# Fitting a nanobody to a DUF1659 protein

The surface to be covered combines a helical face, a short stretch of strand and the loop between them. It belongs to a DUF1659 domain-containing protein from Tepidibacter, and the binder is a nanobody.

Target sequence: MAVVKIPKESLIKLTFSLGLDEHGKEILRKKSLSHVKNDATDDNIYYVAKGISGLQQHTLMDVVRQDNSSLSE

Starting nanobody: QVQLVESGGGLVQPGGRLRLSCAASGFTSSINLMQWYRQSPGTERELVAAILLNIDWSDYGDSVKGRFTISRDNAKTTVYLEMNSLKPEDTATYYCSAIQESRQYWGRGTQVTVSS

On the target, the helical face runs from D43 to L55 and includes the hydrophobic Y47, V48 and I52. The strand contributes K31 to L33, and the loop S34 to A40. Numbering is sequential along each chain, with no antibody scheme.

All structures and binding changes here are computational predictions, not observations. Each candidate carries edits to the nanobody and is compared with the parent sequence, the best design up to that point.

## I55Y

Looking at I55Y, the predicted binding verdict is unfavorable. In CDR2, isoleucine only grazes target L33 through V36. Tyrosine lies against target H35 and V36 and hydrogen-bonds to the K37 backbone, so the contacts do not explain the setback.

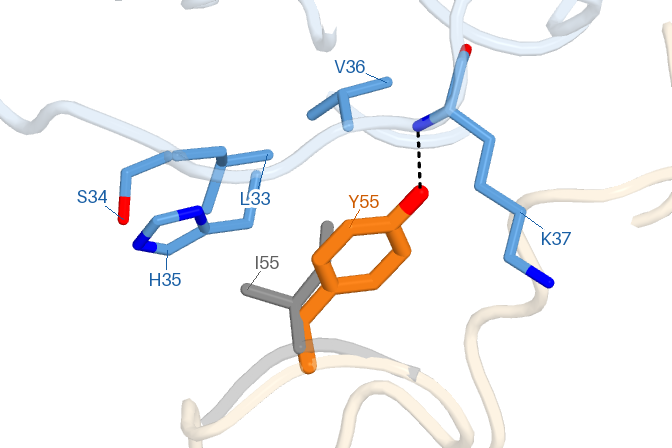
I55Y beside target L33 to K37, with the old side chain gray, the new one orange and target residues blue. Each close-up shows one of several predicted models, with close polar atoms joined by dashes; only those that persist from model to model count as bonds in the text.

## Q35R

The Q35R variant is predicted to bind far worse than the parent sequence. This CDR1 glutamine just brushes target G51, and with arginine no reliable complex emerges. A longer, charged side chain may be hard to accommodate against the helix.

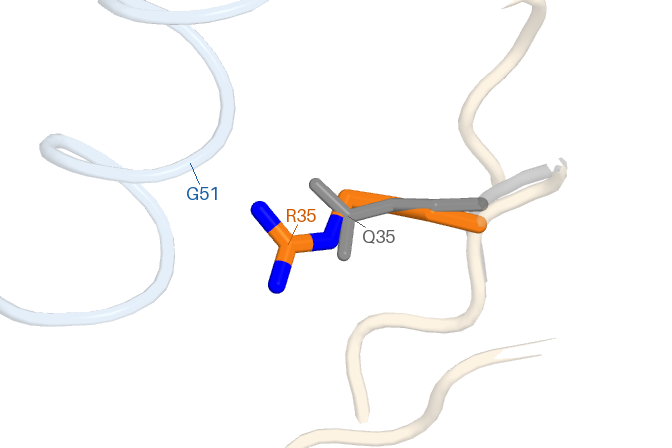
Q35R near target G51.

## L33F and D59Y

Together, L33F and D59Y seem to hurt predicted binding severely. Binder L33 in CDR1 rests on target V48, G51 and I52, and binder D59 in CDR2 on target L55. The candidate has no dependable placement, and either aromatic ring could be crowding the helix.

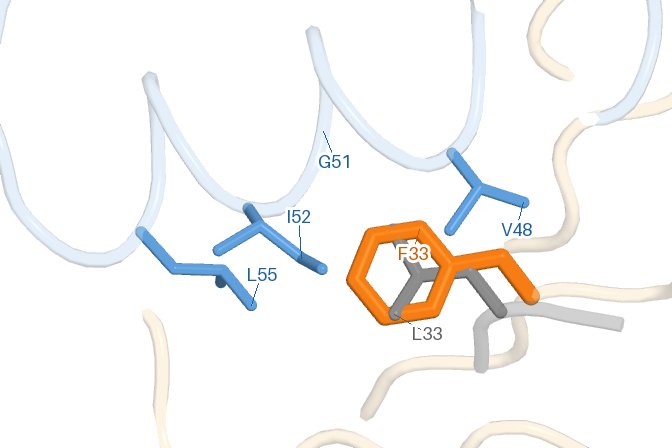
L33F with target V48, G51, I52 and L55.

## L33R and Q100K

Provided L33R and Q100K are present, the binder's hold is expected to loosen greatly. Binder Q100 in CDR3 scarcely reaches target N44, whereas arginine at 33 brings charge to a hydrophobic contact. That makes L33R the likelier suspect, but the paired edits and uncertain pose leave this open.

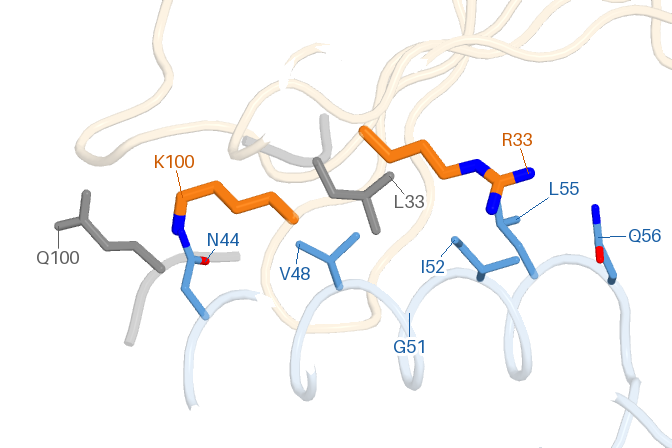
L33R and Q100K with target N44, V48, G51, I52, L55 and Q56.

## D59P

When D59P is introduced, the modelled complex is much weaker. Aspartate sits against target L55, while the proline candidate finds no convincing pose. Proline removes both the charge and a backbone NH, and may distort the neighboring binder Y60, whose backbone bonds to target Q56.

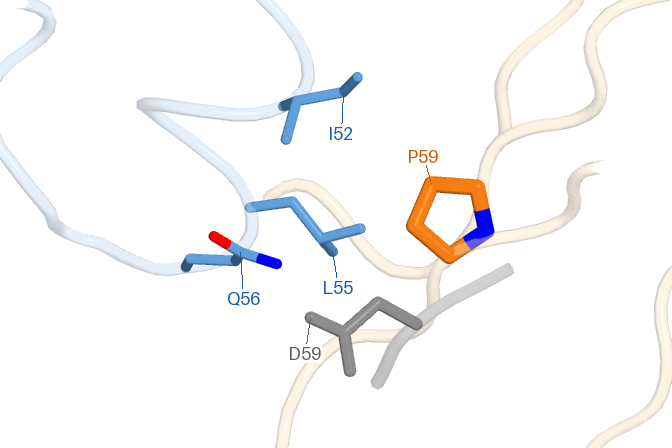
D59P with target I52, L55 and Q56.

## L33F and I99F

For L33F with I99F, the computed verdict is strongly unfavorable. Binder L33 and I99, the latter in CDR3 against target Y47, both offer aliphatic chains to the helix. With rings there, no trustworthy pose remains. L33F has now appeared in two large losses, although never alone.

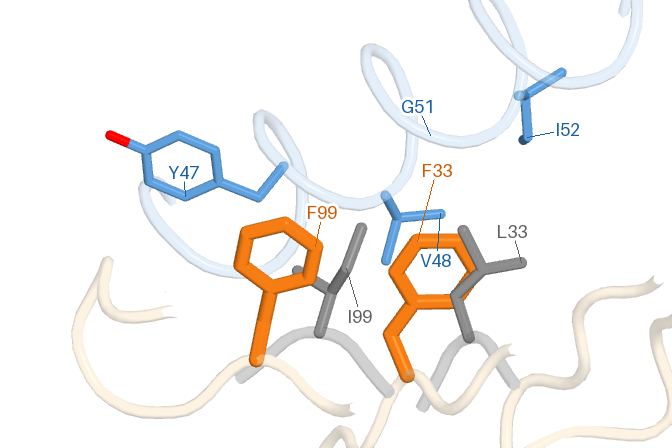
L33F and I99F with target Y47, V48, G51 and I52.

## L52I and Q100S

The variant with L52I and Q100S is predicted to bind better than the parent sequence, and replaces it. In CDR2, isoleucine keeps leucine's contact with target L33 and adds V48, while serine at 100 still only skims target N44. Binder I55 settles against target L33 and H35, and binder E101 no longer sits close to the like-charged target D43. Better packing and less repulsion may both help, but neither edit is isolated.

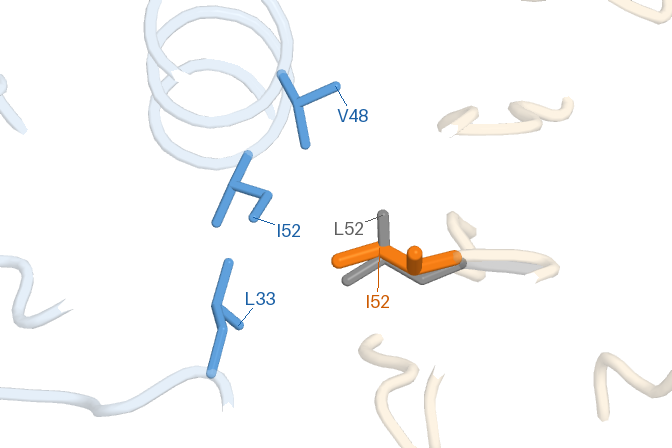
L52I with target L33, V48 and I52.

## S30G and I31S

S30G and I31S together seem very damaging to predicted binding. In CDR1, S30 hydrogen-bonds to target D39 and the A40 backbone, while I31 nestles among target V36, A40, N44 and V48. The edits remove a bonding hydroxyl and hydrophobic bulk at once, which plausibly explains why no reliable pose is found.

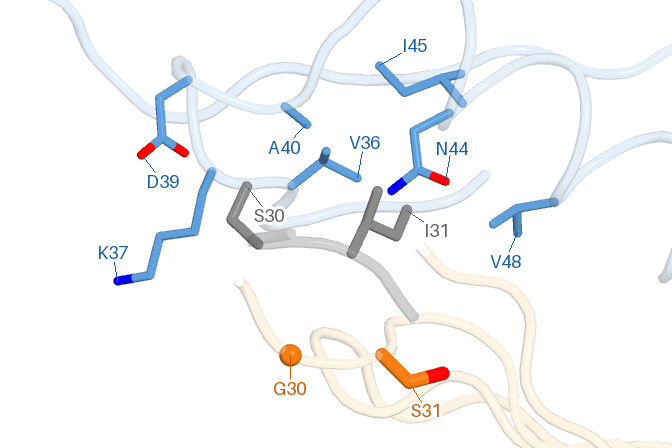
S30G and I31S laid onto the parent's pose, with target V36, K37, D39, A40, N44, I45 and V48.

## I55W and S102T

With I55W and S102T present, the hold is expected to loosen sharply. Tryptophan retains target L33 but gives up isoleucine's contacts with H35 and V36. Threonine in CDR3 keeps target Y47 and reaches D43, but its backbone bond to N44 is gone, as is binder S29's bond to that residue. The added bulk may shift the whole fit.

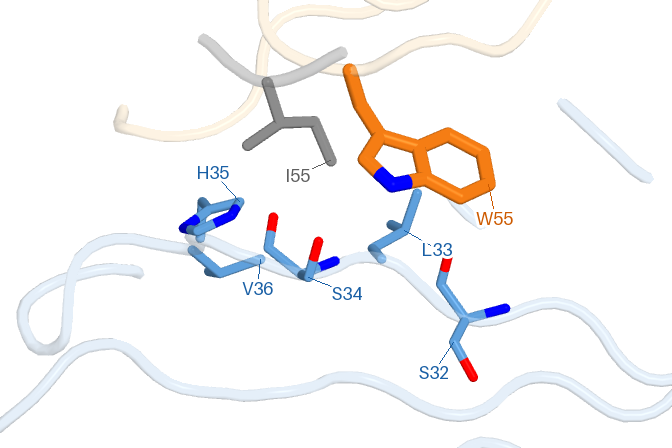
I55W beside target S32 to V36.

## I31L

When I31L is introduced, the modelled complex is tighter, and the edit is carried forward. Leucine keeps the backbone bond to target N44 and the contact with V48, trading V36 and A40 for I45. Hydrogen bonds from binder S30 and S102 drop out, so the gain may come from leucine's branching suiting this hydrophobic recess.

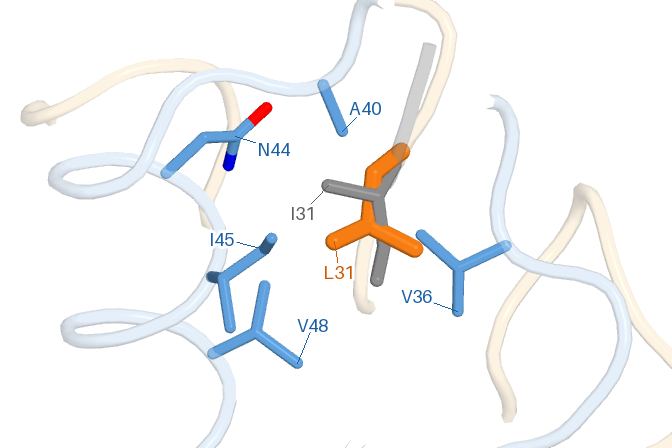
I31L with target V36, A40, N44, I45 and V48.

## L31Q and I99L

Looking at L31Q with I99L, the predicted verdict is very unfavorable. Glutamine puts a polar amide where leucine meets target I45 and V48, and I99L reshapes the contact with target Y47 and V48. No dependable pose results. Burying the amide is probably costly, though I99L may contribute.

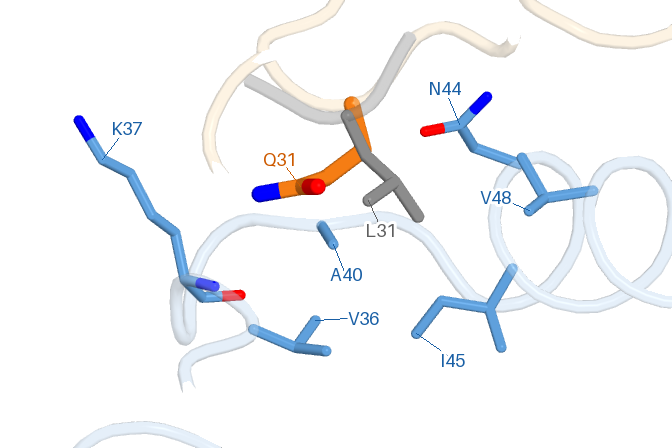
L31Q with target V36, K37, A40, N44, I45 and V48.

## L31K

The L31K variant is computed to be a far worse binder than the parent sequence. Here a single edit leaves the model unable to place the nanobody reliably. The likely reason is that lysine's charge is poorly compensated beside target I45 and V48.

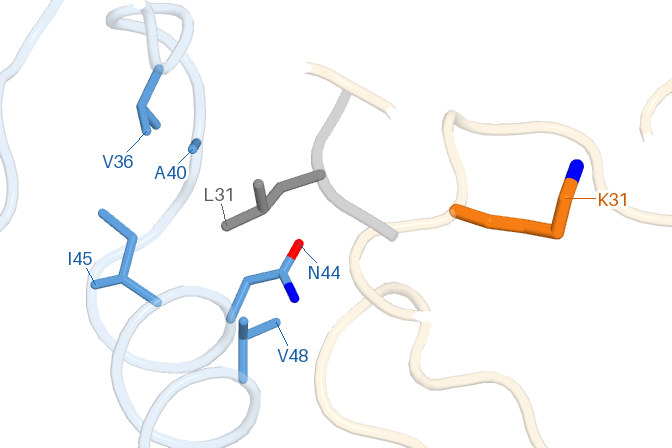
L31K laid onto the parent's pose, with target V36, A40, N44, I45 and V48.

## L31V and D59K

L31V with D59K seems to hurt predicted binding badly. The shorter valine keeps target V48 but falls short of I45. In this parent, binder D59 forms a salt bridge with target K31 and a hydrogen bond to Q56; lysine loses both and brings a like charge toward K31. Either change could account for the loss.

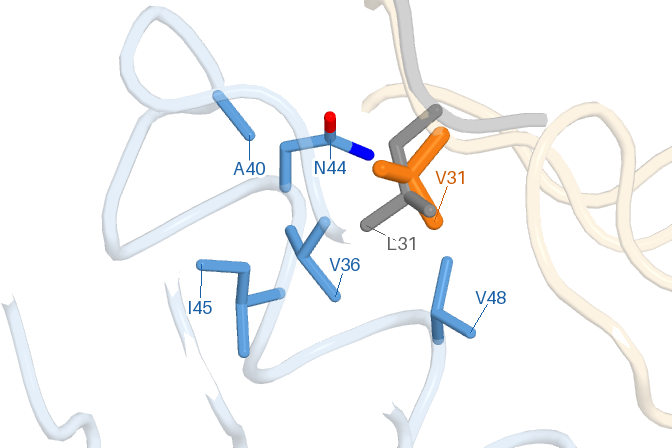
L31V with target V36, A40, N44, I45 and V48.

## N54E and S102A

Provided N54E and S102A are present, the hold is expected to tighten, and both join the parent sequence. Position 54 in CDR2 has no lasting target contact before or after. Alanine at 102 keeps target Y47, adds D43 and restores the backbone bond to N44. Its small size may let CDR3 sit closer, although an indirect effect of E54 cannot be excluded.

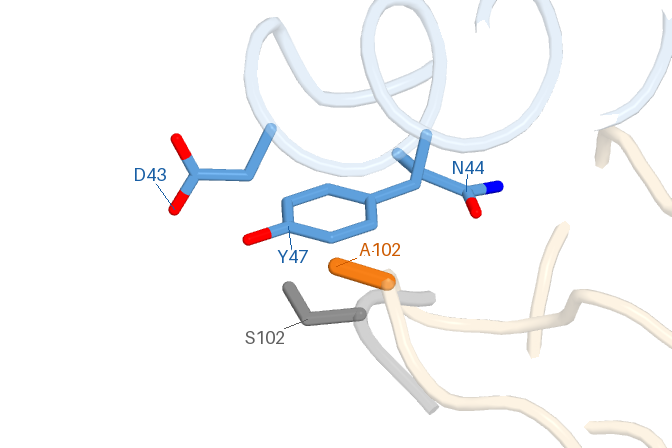
S102A with target D43, N44 and Y47.

## S29G and L31F

When S29G and L31F are introduced, the modelled complex is about as tight, and the parent sequence stays. Glycine in CDR1 gives up serine's hydrogen bond to target N44. Phenylalanine keeps leucine's contacts with target V36, I45 and V48 and adds A40. The recess apparently accepts a ring, though a gain and a loss could be cancelling.

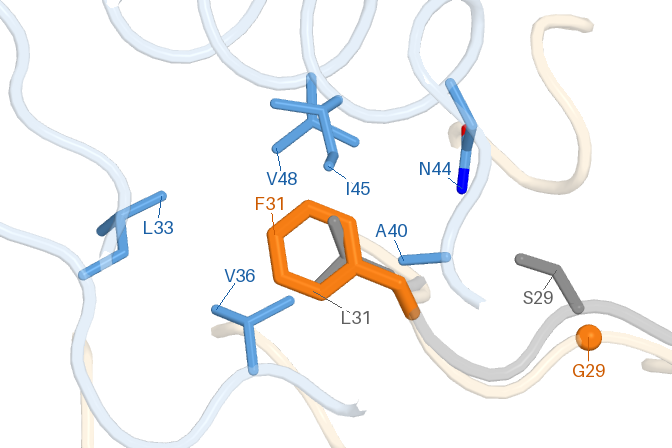
S29G and L31F with target L33, V36, A40, N44, I45 and V48.

## D59S and E101Y

For D59S with E101Y, the predicted verdict is heavily unfavorable. Serine hydrogen-bonds to target Q56 but loses the K31 salt bridge and the L55 contact. In CDR3, tyrosine retains glutamate's backbone bond to target N44. The contacts therefore point to position 59, without clearing E101Y.

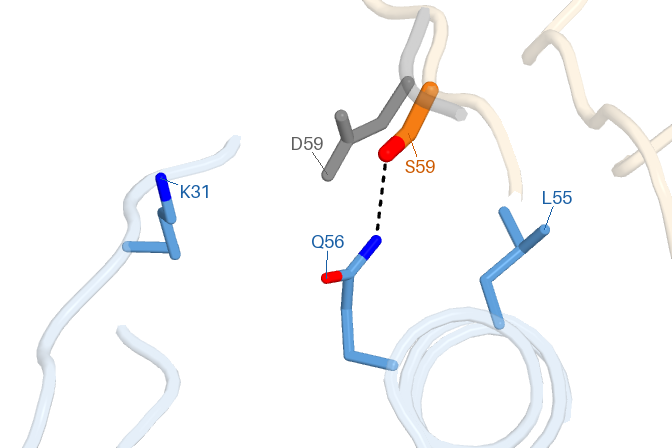
D59S with target K31, L55 and Q56.

## I55V and A102P

The variant with I55V and A102P is predicted to bind worse than the parent sequence. Valine keeps target V36 but no longer reaches L33 or H35. Proline keeps target Y47 but loses the D43 contact and the backbone bond to N44, perhaps because it lacks an NH. Both edits thin the interface.

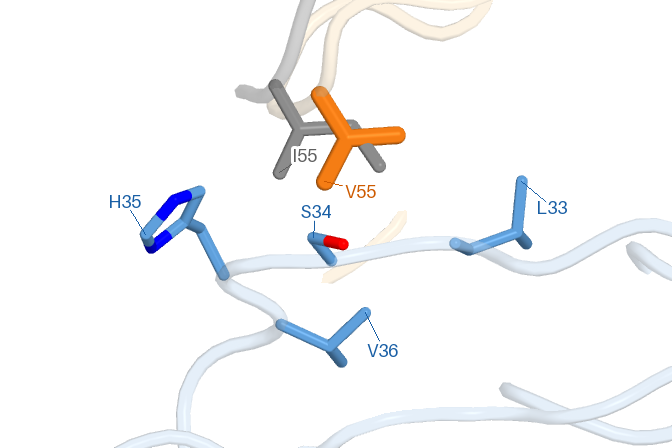
I55V beside target L33 to V36.

## S30P and I99R

S30P with I99R seems to hurt predicted binding. Proline lies against target D39 and A40, but loses the K37 contact and has no hydroxyl to offer D39. Arginine keeps target Y47 and lets go of V48. Binder S29 and E101 also lose their bonds to target N44, and E101 again approaches D43. Neither edit can be singled out.

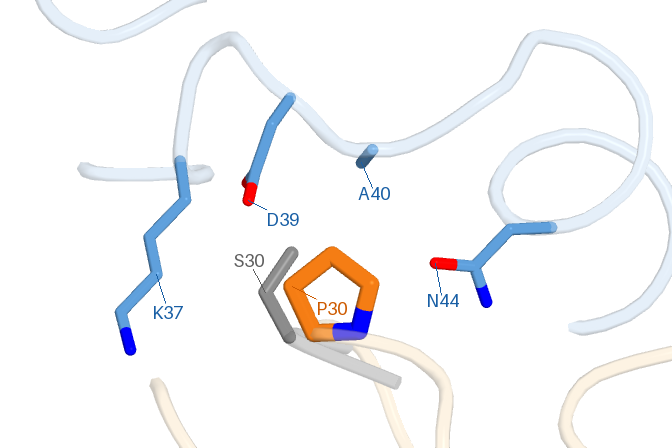
S30P with target K37, D39, A40 and N44.

## What this target wants

The best design carries I31L, L52I, N54E, Q100S and S102A, and is predicted to bind far better than the starting nanobody, with a confidently modelled interface.

Final nanobody: QVQLVESGGGLVQPGGRLRLSCAASGFTSSLNLMQWYRQSPGTERELVAAIILEIDWSDYGDSVKGRFTISRDNAKTTVYLEMNSLKPEDTATYYCSAISEARQYWGRGTQVTVSS

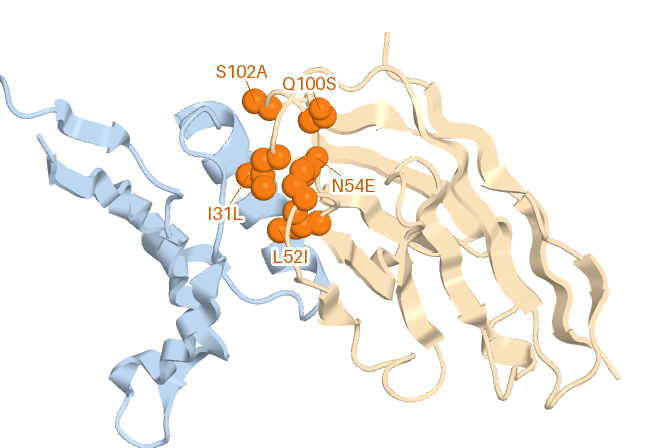
The final complex, with the target pale blue, the binder pale orange and side chains that differ from the start as orange spheres.

The predictions favor a hydrophobic center. Binder position 31 needs a nonpolar side chain against target V36, I45 and V48: leucine improves on isoleucine, and phenylalanine appears tolerated. Binder L33 and I99 cover the helix, while binder I52, I55 and W57 gather around target L33. At binder position 55, isoleucine fares better than the larger and smaller residues tried.

Around that center, the predictions favor binder D59 opposite target K31, S30 bonding to target D39, and a small residue at 102 that leaves its backbone free to bond with target N44. That asparagine also anchors binder S29 and the backbones of L31 and E101.

They disfavor lysine at binder position 31, arginine at 35, tyrosine at 55 and proline at 59. Evidence from paired edits, which is less certain, also argues against polar residues at 31, rings or charges at 33 and 99, proline at 30 or 102, and any loss of the acid at 59.